The target was a protein of peptidase inhibitor family I36.

Target sequence: MLRRSVLSAAVLAALSPAPLHAPAVGAPVAPAAPGQVCFWTGAGQHGTGWCYGPPGYRDVPDFLHDNAASFRSDVNRDVYAIDWARGTCYARLIRAYDHSDNWSWGSRIDGVADTDQGCEAG

Its site combined strands bearing aromatic and charged side chains with neighbouring loops. The binder was a 92-residue, three-helix minibinder.

Starting sequence: NESPKEKIRTIIFNKNVAILSFFDEVLKEKGLMEKASEEDKKEVTDAINEKNLDLMEKLEKSGFDKKKVEKILKGFNKKAEKIIEKKIKELQ

All structures and outcomes here were computed, not measured. Each variant was built on, and compared with, the best design so far, called the template.

## Variant 1: N49L and E81V

Binder Asn49 hydrogen-bonded to the backbone of target Gly118, while binder Glu81 rested against target Arg4 and Leu7. According to the prediction, the variant bound far worse than the template. It could not be placed reliably. Leucine's inability to make the hydrogen bond may have contributed, though neither change was tested alone.

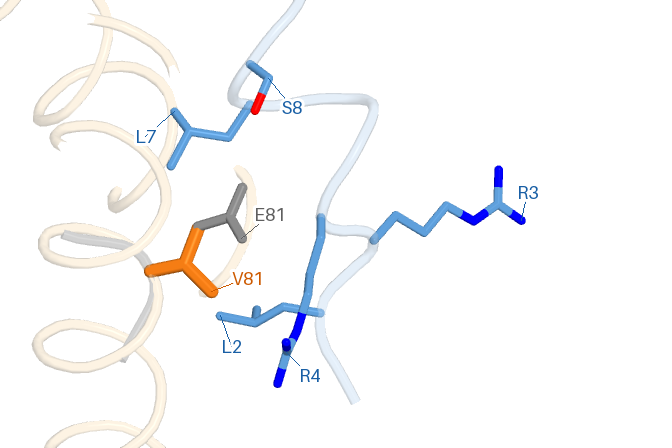
E81V is overlaid on the template pose near target Arg4 and Leu7, with the old side chain gray, the new one orange and target residues blue. In every panel, a dashed line is a polar contact in that particular model; only those that persist from model to model count as bonds in the text.

## Variant 2: I12V and A18Y

Binder Ile12 touched target Trp84, and binder Ala18 touched target Val11. The computed verdict was a probable improvement, and both changes entered the template. Val12 still met target Trp84, whereas Tyr18 had no steady partner. Binder Phe13 gained target Cys89, while contacts with target Ala14, Leu15 and Gly118 were lost. The first helix may have settled more favorably, through either change.

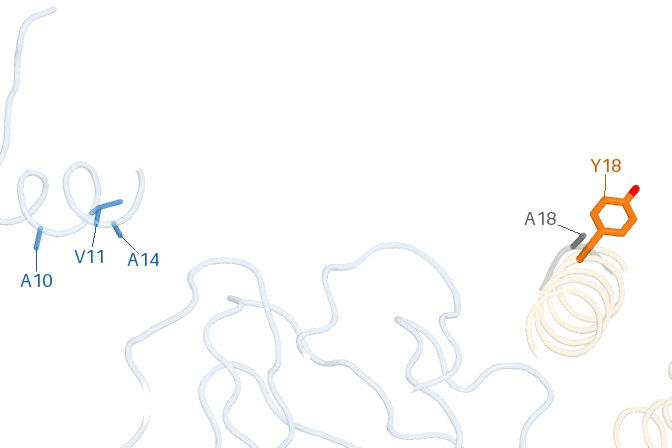
A18Y is shown with target Ala10, Val11 and Ala14.

## Variant 3: E6R and F13V

Binder Glu6 formed a salt bridge with target Arg58 and touched Asp59. Binder Phe13 nestled among target Tyr57, Ile82, Trp84, Cys89, Ala113, Thr115 and Cys119. Predicted recognition was far poorer than in the template. No dependable complex emerged. Valine was probably too small for this largely nonpolar pocket, and the charge reversal may have added repulsion.

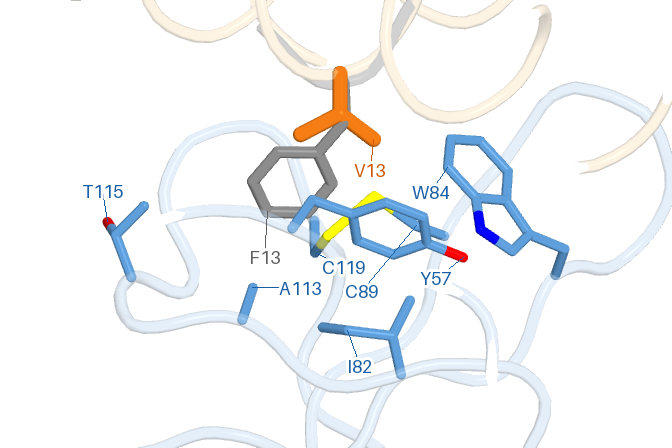
F13V is overlaid on the template pose among target Tyr57, Ile82 and Trp84.

## Variant 4: L20M and E60K

Binder Leu20 lay against target Gln117, while Glu60, on the second helix, had no lasting contact. The variant was predicted to bind far worse than the template. Met20 kept the same partner and Lys60 found none, but binder Phe13 lost target Cys89. These small differences did not explain so large a drop.

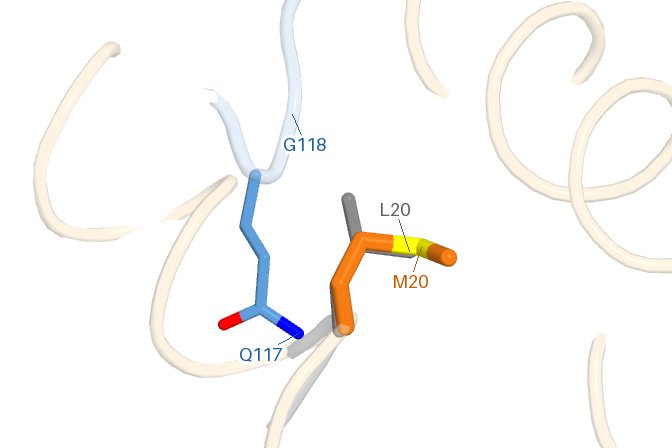
L20M appears beside target Gln117 and Gly118, with the template overlaid on the new pose.

## Variant 5: E2M and Y18A

Neither Glu2, in the binder's opening loop, nor binder Tyr18 touched the target steadily. The calculation indicated an improvement, and the variant became the template. Met2 and the restored Ala18 also lacked steady partners, so the contacts left the gain unexplained.

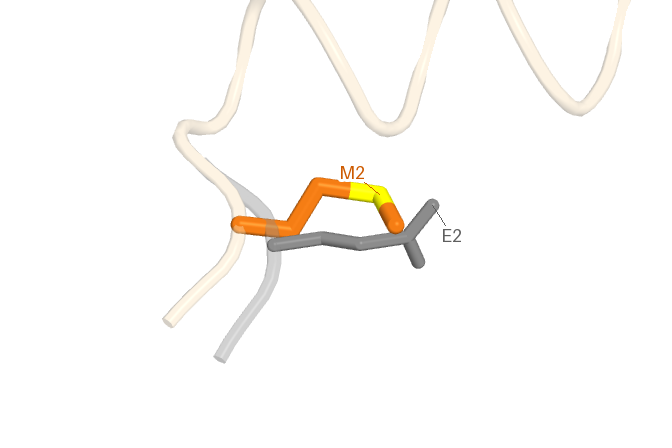
E2M is shown with no target residue close enough to draw.

## Variant 6: R9K and L53K

Binder Arg9 lay against target Tyr57 and Trp84 and formed salt bridges with Asp59 and Asp110. Binder Leu53 touched target Arg86. Modelled recognition was much poorer than in the template, and the binder's position became uncertain. Lysine keeps arginine's charge but lacks its flat guanidinium group, which probably suited this aromatic, acidic patch. Lys53 may also have repelled target Arg86.

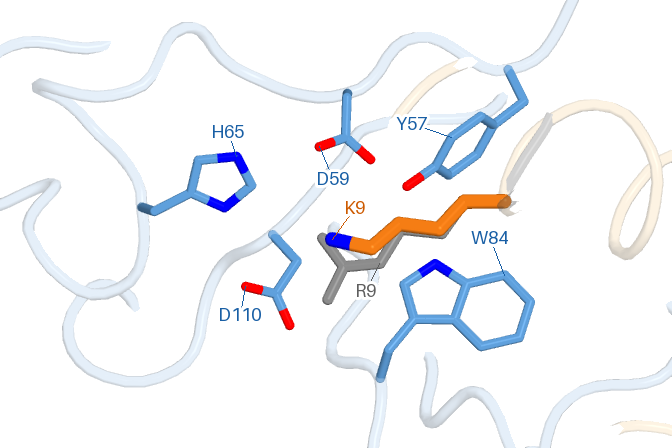
R9K is overlaid on the template pose near target Tyr57, Asp59, Trp84 and Asp110.

## Variant 7: F13I and D24R

Binder Phe13 filled its pocket, whereas binder Asp24 only grazed target Gln117. According to the prediction, the variant bound far worse than the template. No trustworthy arrangement was found. Isoleucine is hydrophobic, but its branched shape probably could not replace a flat ring, although Arg24 may have shared responsibility.

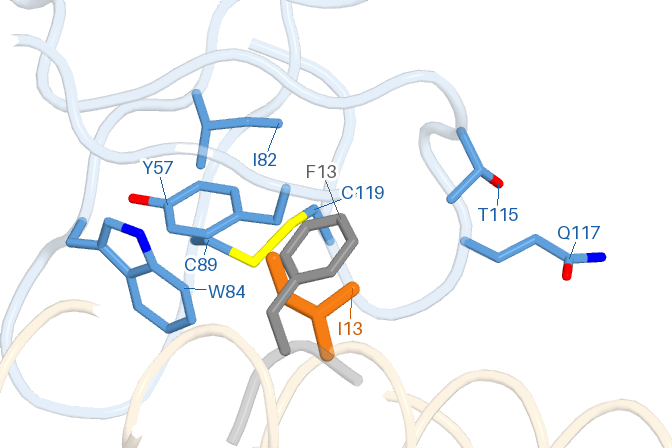
F13I is shown among target Tyr57, Ile82, Trp84 and Cys119.

## Variant 8: R9N and M56W

Binder Arg9 bridged target Asp59 and Asp110, and binder Met56 contacted target Trp84 and Gly87. The computed verdict was a severe impairment, without a reliable pose. Short, neutral asparagine could not preserve the salt bridges, and tryptophan may have crowded the interface.

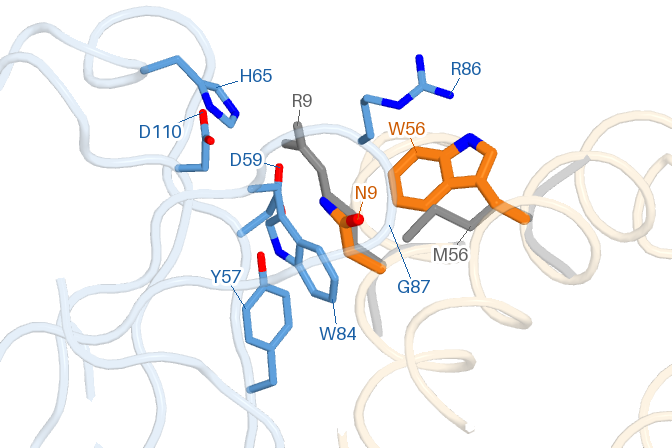
R9N and M56W are overlaid on the template pose near target Asp59, Trp84, Gly87 and Asp110.

## Variant 9: F13Y and N49S

Binder Phe13 occupied the pocket, while binder Asn49 only brushed target Gly87, Thr88, Gly118 and Glu120 in this template. Predicted recognition was poorer in the variant. Tyr13 hydrogen-bonded to the backbone of target Thr115 but lost target Ile82 and Cys89, and Ser49 skimmed the two glycines. Accommodating the hydroxyl may have cost the ring some packing, though the shorter serine could also have mattered.

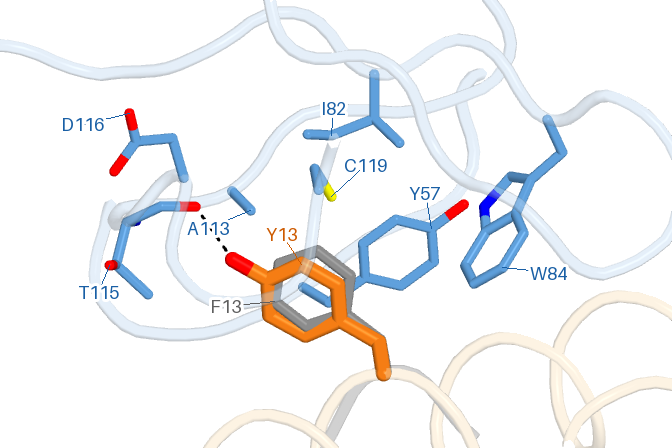
F13Y is shown with target Tyr57, Ile82, Trp84 and Thr115.

## Variant 10: L20M and D46K

Binder Leu20 touched target Gln117, and binder Asp46 sat near the like charge of target Glu120. The variant was predicted to bind better than the template and replaced it. Met20 kept its partner, and Lys46 lay against target Glu120.

The pose shifted, giving binder Glu6 a hydrogen bond to the backbone of target Asp59 and bringing binder Asn16 and Thr45 against target Gly118 and Cys119, respectively. Binder Phe13 lost target Cys89, and binder Lys42 lost its salt bridge to target Glu120. Relief of charge repulsion was a plausible cause of the gain, especially as L20M had accompanied a loss in variant 4, but D46K was not isolated.

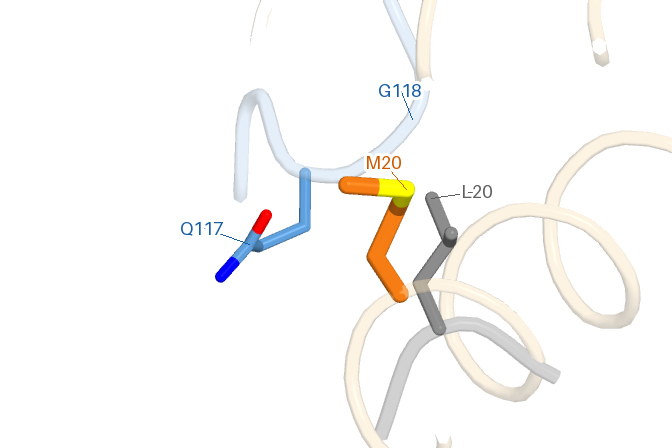
L20M is shown beside target Gln117 and Gly118.

## Variant 11: V17K and L53E

Binder Val17 contacted target Gln117, and binder Leu53 contacted target Arg86. The calculation suggested a wash, so the template stayed. Both contacts persisted and Lys17 also reached target Thr115, while binder Asn16 lost target Gly118. Glu53 formed no salt bridge with the arginine, perhaps explaining why an opposite charge brought no evident benefit.

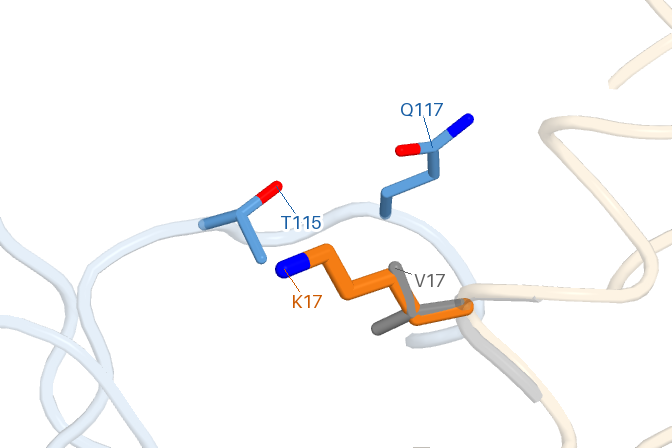
V17K appears near target Thr115 and Gln117, with the template overlaid on the new pose.

## Variant 12: T10I and N52S

Binder Thr10 scarcely reached target Tyr57, and binder Asn52 hydrogen-bonded to the backbone of target Gly87. Modelled recognition was about equal to that of the template, which was retained. In a shifted pose, Ile10 packed against the tyrosine and Ser52 touched the glycine without the bond. Binder Asn16 bonded to the backbone of target Gly118, but binder Glu6 approached the like charge of target Asp59. Gains and losses may have cancelled.

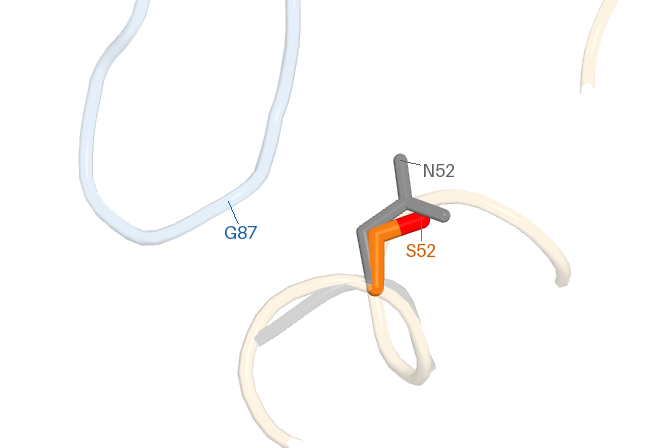
N52S appears beside target Gly87, with the template overlaid on the new pose.

## Variant 13: F13S and N52K

Binder Phe13 sat in the pocket, and binder Asn52 held the backbone of target Gly87. According to the prediction, the variant bound far worse than the template. It had no well-defined placement. Small, polar serine probably left the pocket unfilled, and Lys52 may have added a penalty.

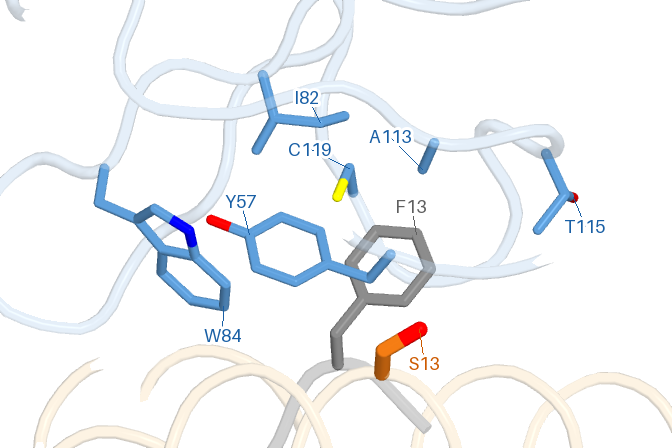
F13S is overlaid on the template pose among target Tyr57, Ile82 and Trp84.

## Variant 14: A36V and D65E

Ala36 and Asp65 lay in binder loops without steady target contacts. The computed result was a probable wash, and neither change was kept. Val36 and Glu65 likewise stayed out of the interface, which presumably explained the indifference.

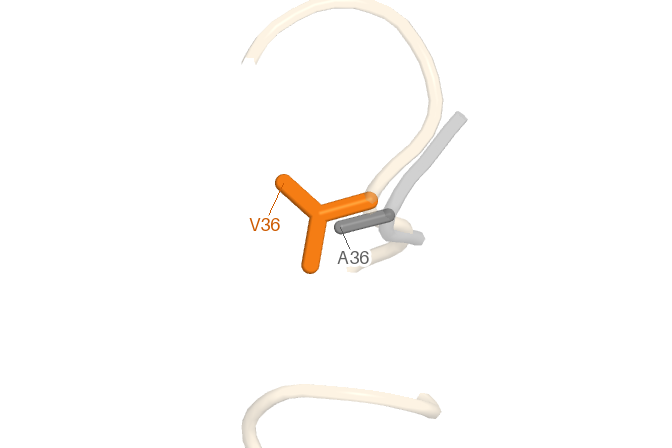
A36V is shown with no target residue within drawing range.

## Variant 15: A36V and E60K

Neither binder Ala36 nor binder Glu60 had a regular partner on the target. Predicted recognition roughly matched that of the template, which remained in place. The new side chains found no partners either, and binder Asn16 lost target Gly118. Lys60 thus seemed tolerable here, suggesting that the drop in variant 4 depended on the combination or its background.

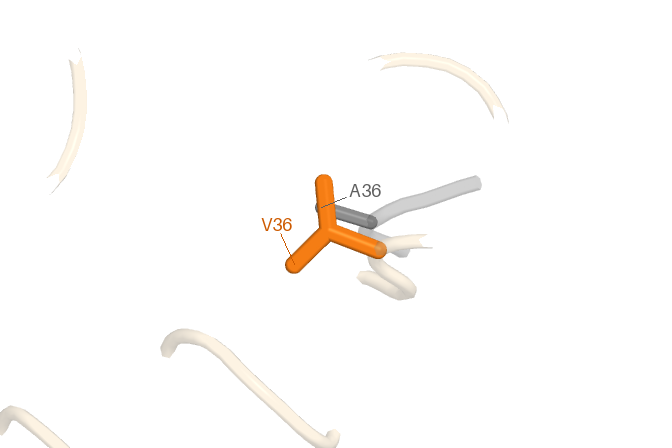
A36V appears without any nearby target residue.

## Variant 16: T10V and N49I

Binder Thr10 grazed target Tyr57, while binder Asn49 touched target Thr88 and hydrogen-bonded to the backbones of target Cys89 and Gly118. The variant was predicted to bind far worse than the template. Val10 packed against the tyrosine, and Ile49 met target Thr88, Gly118 and Cys119 but made neither bond. Binder Lys46 lost target Glu120, and binder Glu6 neared the negative charge of target Asp59. Nonpolar packing probably could not replace the hydrogen bonds, though Val10 may have contributed.

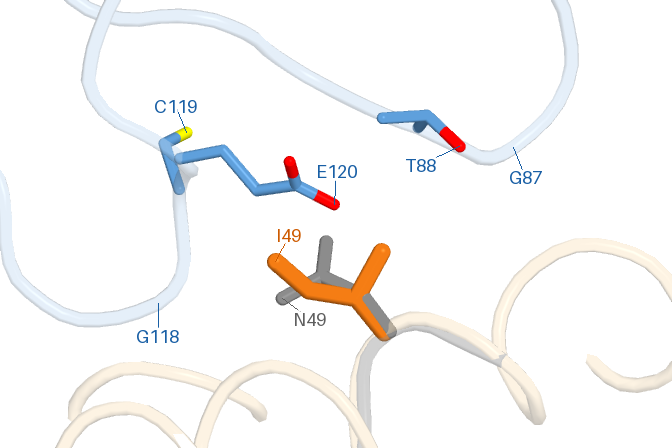
N49I appears near target Thr88, Gly118 and Cys119, with the template overlaid on the new pose.

## What the predictions favored

The best design was variant 10, which carried E2M, I12V, L20M and D46K. Its interface was modelled with confidence, and it was predicted to bind far better than the start.

Final sequence: NMSPKEKIRTIVFNKNVAIMSFFDEVLKEKGLMEKASEEDKKEVTKAINEKNLDLMEKLEKSGFDKKKVEKILKGFNKKAEKIIEKKIKELQ

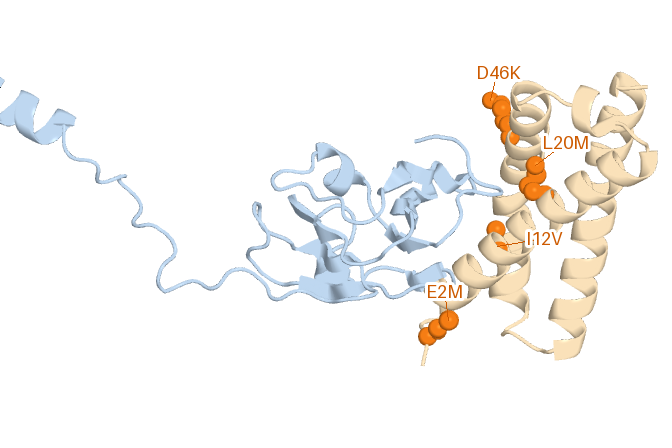
The whole final complex shows the target in pale blue and the binder in pale orange, with side chains differing from the start as orange spheres.

On the binder's first helix, the predictions favored Phe13 in the pocket lined by target Tyr57, Ile82 and Trp84, and Arg9 against the same aromatic rings and target Asp59. On the second, they favored Asn49 bonding to the backbones of target Cys89 and Gly118, and lysine over aspartate at position 46, opposite target Glu120. Binder Val12, Met20 and Met56 supplied the surrounding packing, while positions 17, 36 and 65 appeared tolerant.

Because the changes came in pairs, these assignments remained inferences. The predictions argued against a smaller or hydroxylated side chain at binder position 13, lysine or asparagine at position 9, and leucine, isoleucine or serine at position 49.